# Fitting a nanobody to a Streptomyces NIPSNAP protein

The target is a NIPSNAP family protein from Streptomyces, possibly a single domain of it. The site spans two helical stretches, the loop between them and a neighboring strand.

Target sequence: MITCVIDYTIDPAKIDAFEEFARRWIDLVNRHGGTHHGYYLPGEGASDKALALFSFPDLASYERYRMLFGQDPEFIAADAVRDDSSCVIRYERTFMRPLLPSDPQDSR

Starting nanobody (VHH): EVQLVESGGGLVQTGDSLRLSCAASGSTSLISSMAWFRQAPGKQRELVARVYKGGIERYADFAKVRFTISRDTAKQTVYLQMSSLRPEDTAVYYCAVFVFDDRYWGQGTQVTVSS

In silico complex, binder last:
């Protein structure tokens, strides 16, 4: 399993557009072979930071998903929400190996 | 890695036209879309226009009538034709390319529109 971690710097004045982009992207990941763990929006502290985490079973699943960027109409529409509003100033993507705390099947 | 070189900016008068050009080099075969953004003094960078590999074009509302994006896929070059320029169009114009979910920026070219 591989987890994609995206660090966003966002425009706080455009938070509604960022949330719409995020809702669309959660759905896209979940429908295209991934598991989205959510977007984490500004709370206390920095008003311009957000985080997204989603996982794929392997690199092959991730590669099939990313081939839809710029081609699939729903991916293009979600990109447009982000870009038309300019709600994202910068982002960085890191691939990480997850170490998750809970598996209900591990009754220890 | 993708490198971008913008050109075509300058000082013009209200009502003039300019054509911006951006050439992409490096690993360009996977470019999914190319775009122009702009950043005015004291403002955040904003989309002007974007063209996707499949030919779909998108424009910001302010650009729909006055600006035209186009690409030469063989040269991996994107153009922005700007007409009827106004002082509010004064900004640094940035080329961007998207390789799937990755975005690469050029250094920018200044456009200044005097009244």
């Amino acid at each position: 399993m591989i987890t994609c971690v995206i660090d966003y710097t966002i425009d706080p004045a455009k938070i509604d557009a960022f949330e719409e982009f995020a809702r669309r992207w959660i759905d896209l990941v979940n429908r295209h072979g991934g598991t989205h763990h959510g977007y984490y929006l500004p709370g206390e502290g920095a008003s311009d930071k957000a985080l997204a985490l989603f996982s794929f079973p392997d690199l092959a699943s991730y590669e099939r998903y990313r081939m839809l960027f710029g081609q699939d109409p729903e991916f293009i529409a979600a990109d447009a929400v982000r870009d038309d509003s300019s709600c994202v100033i910068r982002y960085e993507r890191t691939f990480m190996r997850p170490l998750l705390p809970s598996d209900p099947q591990d009754s220890r | 890695e993708v490198q971008l070189v913008e050109s075509g900016g300058g000082l013009v008068q209200t009502g003039d036209s300019l054509r911006l050009s951006c050439a992409a080099s490096g690993s360009t075969s996977l470019i999914s879309s190319m775009a122009w953004f702009r950043q005015a003094p004291g403002k955040q960078r904003e989309l002007v226009a974007r063209v996707y590999k499949g030919g779909i074009e998108r424009y910001a509302d302010f650009a729909k009538v006055r600006f035209t994006i186009s690409r030469d896929t063989a040269k991996q070059t994107v153009y922005l034709q700007m007409s009827s320029l106004r002082p509010e169009d004064t900004a640094v114009y940035y080329c961007a390319v998207f390789v799937f979910d990755d975005r690469y920026w050029g250094q920018g070219t200044q456009v200044t529109v005097s009244s």

Every structure and outcome here is a computer prediction, with nothing measured. Numbering runs sequentially along each chain, without an antibody scheme.

Initially, the nanobody's CDR3 loop meets the target's Arg66, Met67, Phe69 and Arg93, while CDR2 faces the acidic helix carrying Asp79, Asp83 and Asp84. Each round makes one replacement in the parent sequence, the best nanobody so far.

## Round 1: Phenylalanine 100 to glutamine

This CDR3 replacement is predicted to destabilize the complex. Phe100 rests against the target's Arg66, Met67 and Phe69, whereas the glutamine variant has no reliable placement. A flexible, polar amide is probably a poor substitute for a broad nonpolar ring.

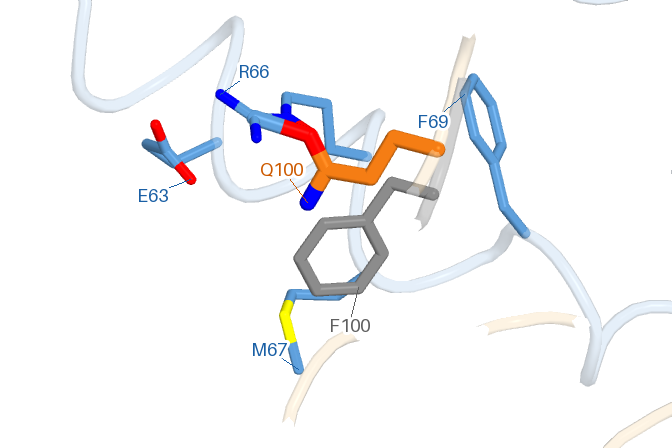
Phenylalanine 100 to glutamine near the target's Arg66, Met67 and Phe69, with the old side chain gray, the new one orange and target residues blue. Each close-up shows one of several predicted models, with close polar atoms joined by dashes; the discussion ignores those that don't recur across predictions.

## Round 2: Leucine 30 to tyrosine

The predicted effect is strongly positive. In CDR1, Leu30 makes no lasting contact, but tyrosine lies against the target's Met67 and hydrogen-bonds to Gln71 and the backbone of Met67 and Phe69. A long ring tipped with a hydroxyl seems well suited to reaching this loop.

Elsewhere, the nanobody's Lys53 and Arg103 gain hydrogen bonds to the target backbone at Gly70 and Ile89, respectively. Tyr30 joins the parent sequence.

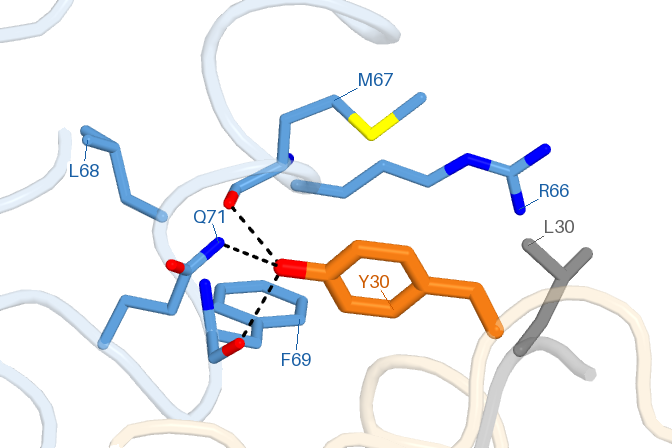
Leucine 30 to tyrosine beside the target's Met67, Phe69 and Gln71.

## Round 3: Tyrosine 30 to histidine

With histidine here, the predicted effect is negative. It still touches the target's Met67 but makes none of tyrosine's hydrogen bonds, perhaps because it is shorter. The nanobody's Lys53 and Gly54 also lose their backbone bonds to the target's Gly70, and added contacts at Asp101 in CDR3 do not compensate.

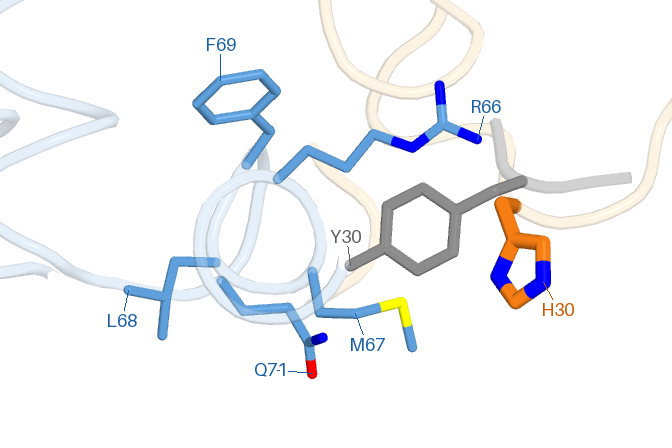
Tyrosine 30 to histidine, with the target's Met67, Phe69 and Gln71.

## Round 4: Serine 32 to tyrosine

This CDR1 replacement is predicted to destabilize the complex severely. Ser32 sits against the target's Phe69, and with tyrosine the nanobody cannot be positioned with confidence. There may be too little room for a ring.

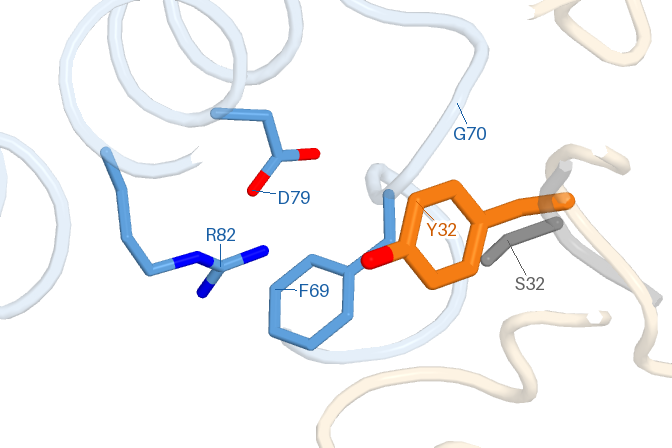
Serine 32 to tyrosine near the target's Phe69, Gly70, Asp79 and Arg82.

## Round 5: Serine 32 to phenylalanine

For phenylalanine, the predicted effect is negative. The ring extends serine's contact with the target's Phe69 to Met67 and Gly70, but the nanobody's Tyr30 loses its hydrogen bonds. The added bulk appears to make contacts at the expense of a neighbor's more valuable ones.

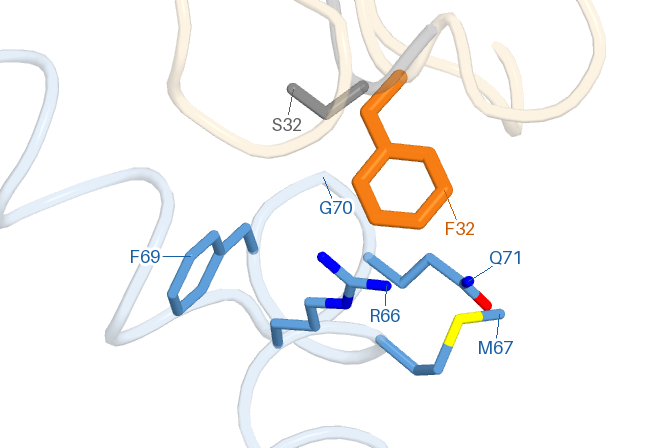
Serine 32 to phenylalanine alongside the target's Met67, Phe69 and Gly70.

## Round 6: Aspartate 101 to phenylalanine

The predicted effect of this CDR3 replacement is strongly negative. Asp101 forms a salt bridge with the target's Arg93, touches Phe69 and bonds through its backbone to Tyr91. No dependable arrangement emerges with phenylalanine, plausibly because it adds bulk and removes the arginine's charge partner.

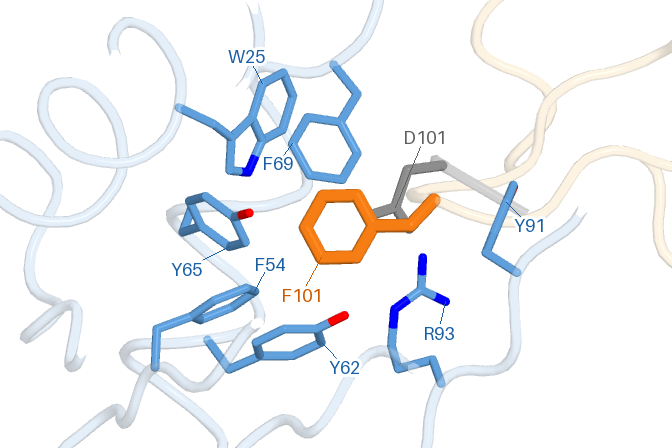
Aspartate 101 to phenylalanine, overlaid on the earlier pose, among the target's Tyr62, Phe69, Tyr91 and Arg93.

## Round 7: Phenylalanine 100 to isoleucine

Isoleucine is predicted to destabilize the complex greatly. Where Phe100 covers the target's Arg66, Met67 and Phe69, this variant leaves the docking uncertain. Isoleucine is hydrophobic too, so the ring's flat shape and reach probably matter.

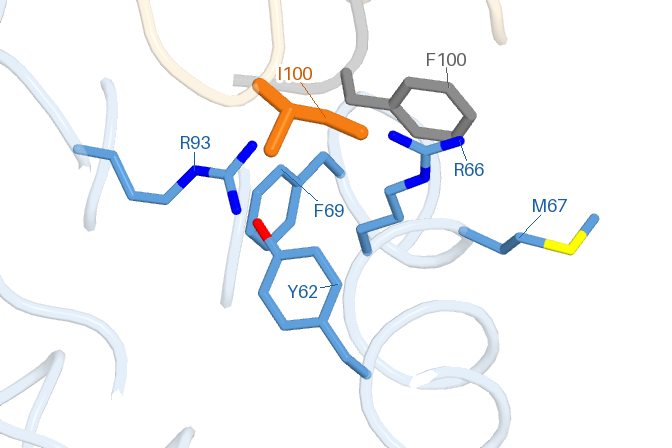
Phenylalanine 100 to isoleucine near the target's Arg66, Met67 and Phe69.

## Round 8: Phenylalanine 100 to valine

Here the predicted effect is sharply negative, and no trustworthy pose results. Valine branches close to the backbone like isoleucine and is smaller still, so it is unlikely to span the target patch that the ring covers.

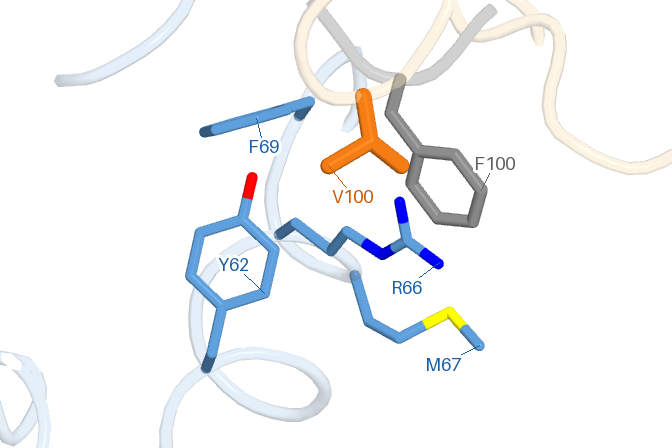
Phenylalanine 100 to valine, superimposed on the earlier pose, with the target's Arg66, Met67 and Phe69.

## Round 9: Arginine 103 to glutamate

This charge reversal in CDR3 is predicted to stabilize the complex. Arg103 touches the target's Tyr91 and has hydrogen bonds with that residue and the backbone of Ile89. Glutamate keeps only the packing, while the nanobody's Tyr52 gains a hydrogen bond to the target's Asp79.

These contacts do not fully explain the gain. A negative charge may suit a strand bearing the target's Arg90 and Arg93, though no new salt bridge appears. Glu103 is carried forward.

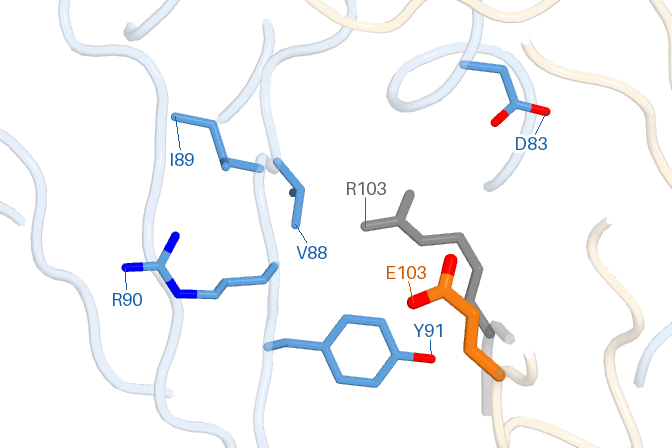
Arginine 103 to glutamate beside the target's Ile89, Arg90 and Tyr91.

## Round 10: Tyrosine 52 to asparagine

A large negative effect is predicted for this CDR2 replacement. Tyr52 lies across the target's Gly70 and Ile76 and hydrogen-bonds to Asp79. Asparagine, which gives no convincing complex, is probably too short to do both jobs.

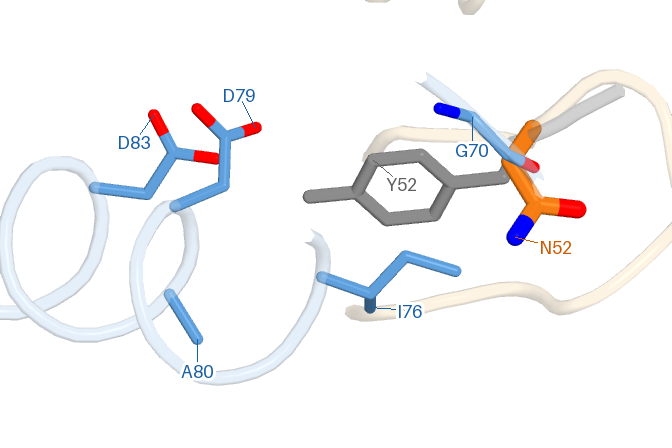
Tyrosine 52 to asparagine, laid over the earlier pose, near the target's Gly70, Ile76 and Asp79.

## Round 11: Tyrosine 52 to isoleucine

The replacement is predicted to destabilize the complex substantially. Isoleucine has neither the flat face that Tyr52 presents to the target's Gly70 and Ile76 nor a donor for Asp79, which may be why its binding position remains unresolved.

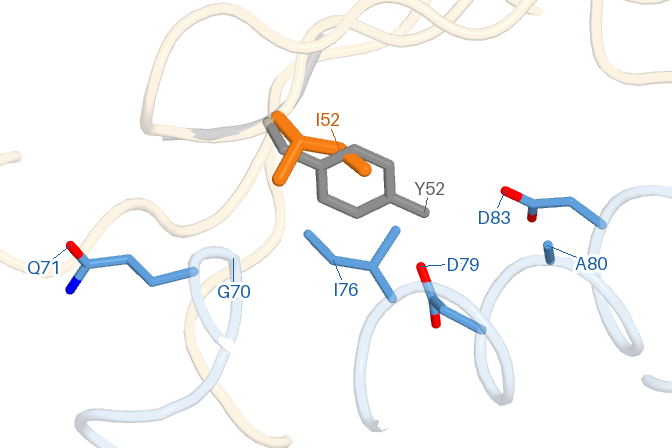
Tyrosine 52 to isoleucine, set on the earlier pose, with the target's Gly70, Ile76 and Asp79.

## Round 12: Tyrosine 52 to histidine

Histidine's predicted effect is strongly negative. Its ring preserves contact with the target's Gly70 and Ile76, but the bond to Asp79 disappears, as do the hydrogen bonds of the nanobody's Tyr30. Asp101 and Asp102 in CDR3 gain salt bridges to the target's Arg66 without making up the loss. Tyrosine's combination of ring and distant hydroxyl may help hold the wider interface in place.

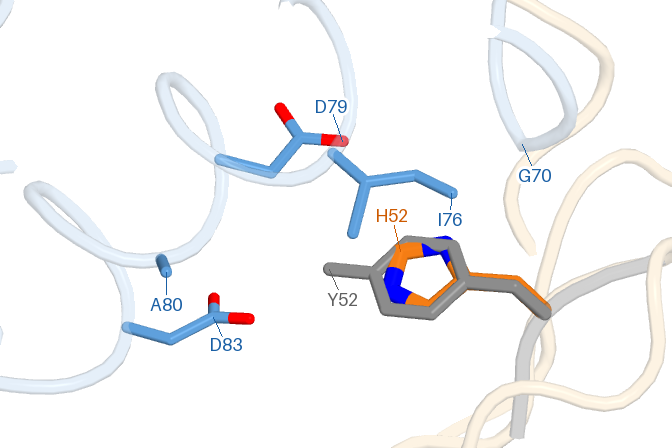
Tyrosine 52 to histidine next to the target's Gly70, Ile76 and Asp79.

## Round 13: Tyrosine 30 to valine

Valine is predicted to destabilize the complex. It gives up tyrosine's hold on the target's Met67, Phe69 and Gln71 and, like the original leucine, finds no stable partner. CDR3 gains some contacts, but the nanobody's Ser32, Tyr52 and Lys53 lose others. Position 30 seems to need both length and a polar tip.

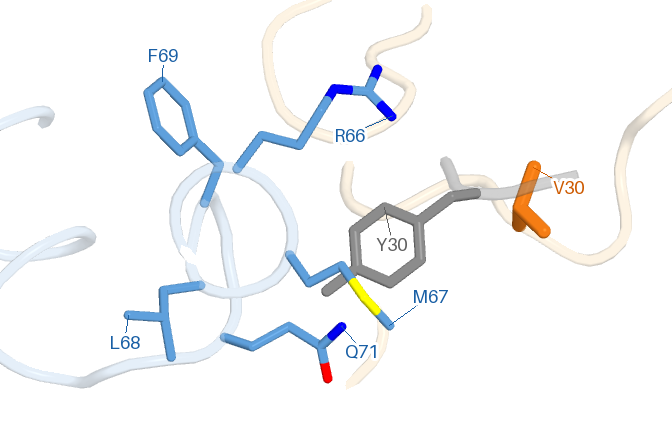
Tyrosine 30 to valine, shown with the target's Met67, Phe69 and Gln71.

## Round 14: Glycine 54 to asparagine

In CDR2, this replacement has a positive predicted effect. Asparagine retains glycine's backbone bond to the target's Gly70, and it also nestles against Gln71 and hydrogen-bonds to that residue's backbone. Asparagine tolerates many of the turn shapes that glycine adopts, so it may add an amide without straining the loop.

Although the nanobody's Gln44 loses a bond to the backbone of the target's Ser86, Asn54 enters the parent sequence.

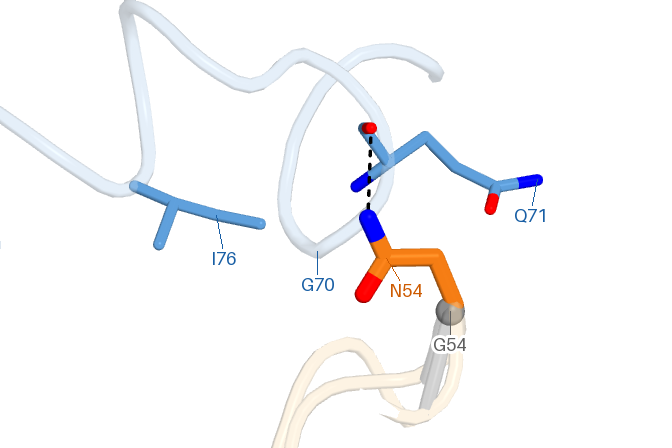
Glycine 54 to asparagine by the target's Gly70 and Gln71.

## Round 15: Arginine 58 to leucine

Leucine at this CDR2 position is predicted to destabilize the complex markedly. Arg58 leans on the target's Ala80 and forms a salt bridge with Asp84, while the variant has no well-defined pose. Losing a positive charge beside this acidic helix is a likely cause.

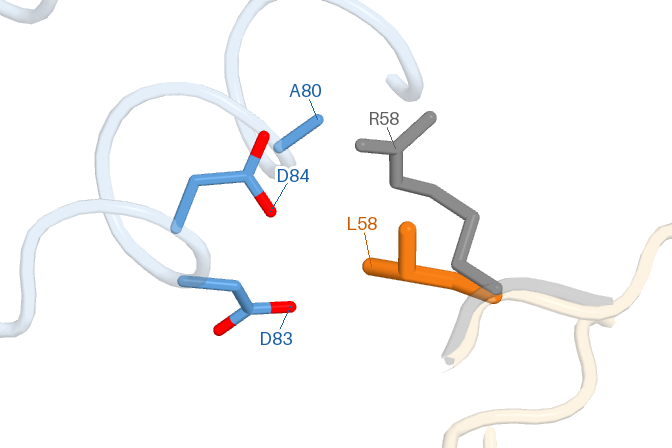
Arginine 58 to leucine, overlaid on the earlier pose, near the target's Ala80, Asp83 and Asp84.

## Round 16: Phenylalanine 100 to proline

The predicted effect is negative by a wide margin. In the current parent sequence, Phe100 touches the target's Arg66 and Met67, whereas proline touches Arg66 and Phe69. The nanobody's Tyr30 loses its bonds to the target backbone, and Asp101 parts from Phe69. Like the other substitutes here, proline lacks an aromatic face, and its rigidity may also distort CDR3.

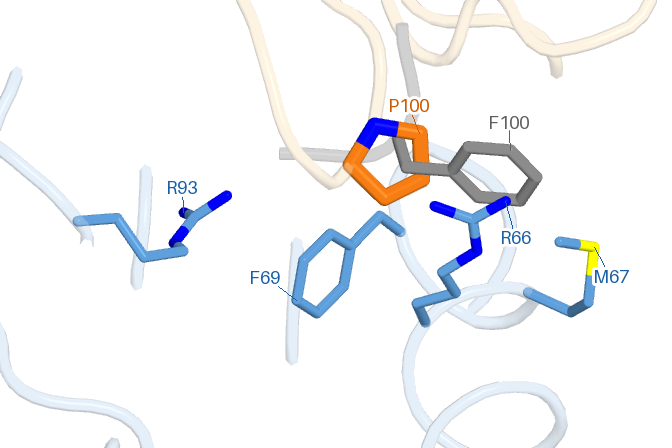
Phenylalanine 100 to proline beside the target's Arg66, Met67 and Phe69.

## Round 17: Aspartate 101 to methionine

Methionine is predicted to destabilize the complex heavily. It contacts the target's Leu59, Tyr62 and Phe95 but gives up aspartate's hydrogen bond to Tyr62 and salt bridge to Arg93. The nanobody's Asp102 also loses Arg93, and Tyr30 loses its bonds to the target backbone, despite new CDR3 backbone bonds to Arg66. Together with the phenylalanine result, this suggests that hydrophobic contact cannot replace a compact acid here.

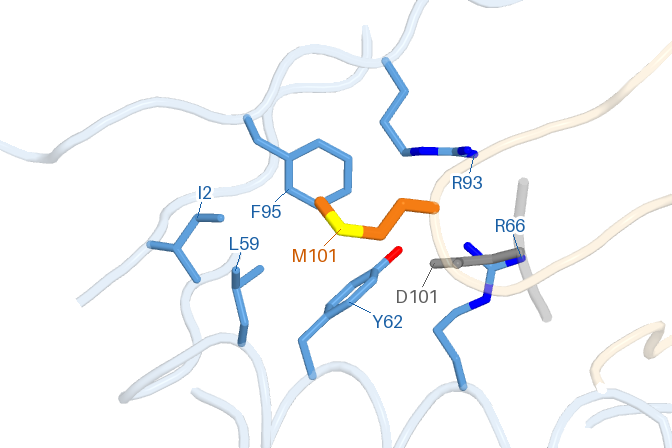
Aspartate 101 to methionine, with the old nanobody laid onto the new pose, among the target's Leu59, Tyr62, Arg93 and Phe95.

## Round 18: Serine 32 to aspartate

For aspartate, the predicted effect is strongly negative. It touches the target's Phe69 just as serine does, yet the nanobody's Tyr30 loses its packing against Met67 and its bonds to the target backbone. Since a charge and both aromatic rings fare worse than serine, this spot probably suits a small, neutral residue.

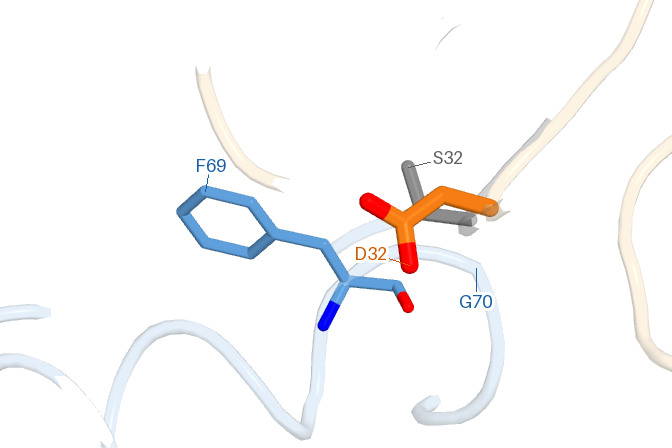
Serine 32 to aspartate near the target's Phe69 and Gly70.

## The resulting nanobody

The best design combines leucine 30 to tyrosine, glycine 54 to asparagine and arginine 103 to glutamate. Its interface is modelled with confidence, and its predicted binding is far better than that of the starting nanobody.

Final sequence: EVQLVESGGGLVQTGDSLRLSCAASGSTSYISSMAWFRQAPGKQRELVARVYKNGIERYADFAKVRFTISRDTAKQTVYLQMSSLRPEDTAVYYCAVFVFDDEYWGQGTQVTVSS

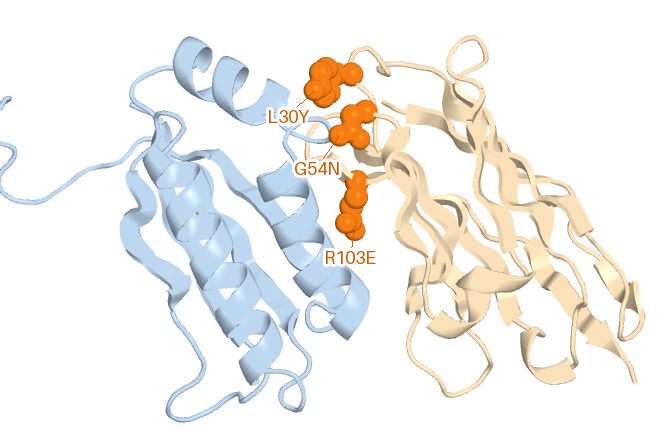
The whole final complex, with the target pale blue, the nanobody pale orange and side chains that differ from the start as orange spheres.

## What this target wants from a binder

Around the target's Met67 to Gln71, the predictions favor tyrosine at nanobody position 30 and asparagine at 54, both bonding to the target backbone, with a small, neutral serine at 32. They also favor phenylalanine at 100 against the target's Arg66 and Met67, and tyrosine at 52 spanning Gly70, Ile76 and Asp79.

The preferred charges complement the site: the nanobody's Arg58 meets the target's Asp84, and its Asp101 meets Arg93. Glutamate is favored over arginine at 103, for less certain reasons.

The predictions argue against bulk or negative charge at 32, smaller substitutes for the rings at 30, 52 and 100, and hydrophobic residues in place of the charges at 58 and 101. Above all, they disfavor replacements that disturb Tyr30's hydrogen bonds to the target backbone, even when new contacts appear elsewhere.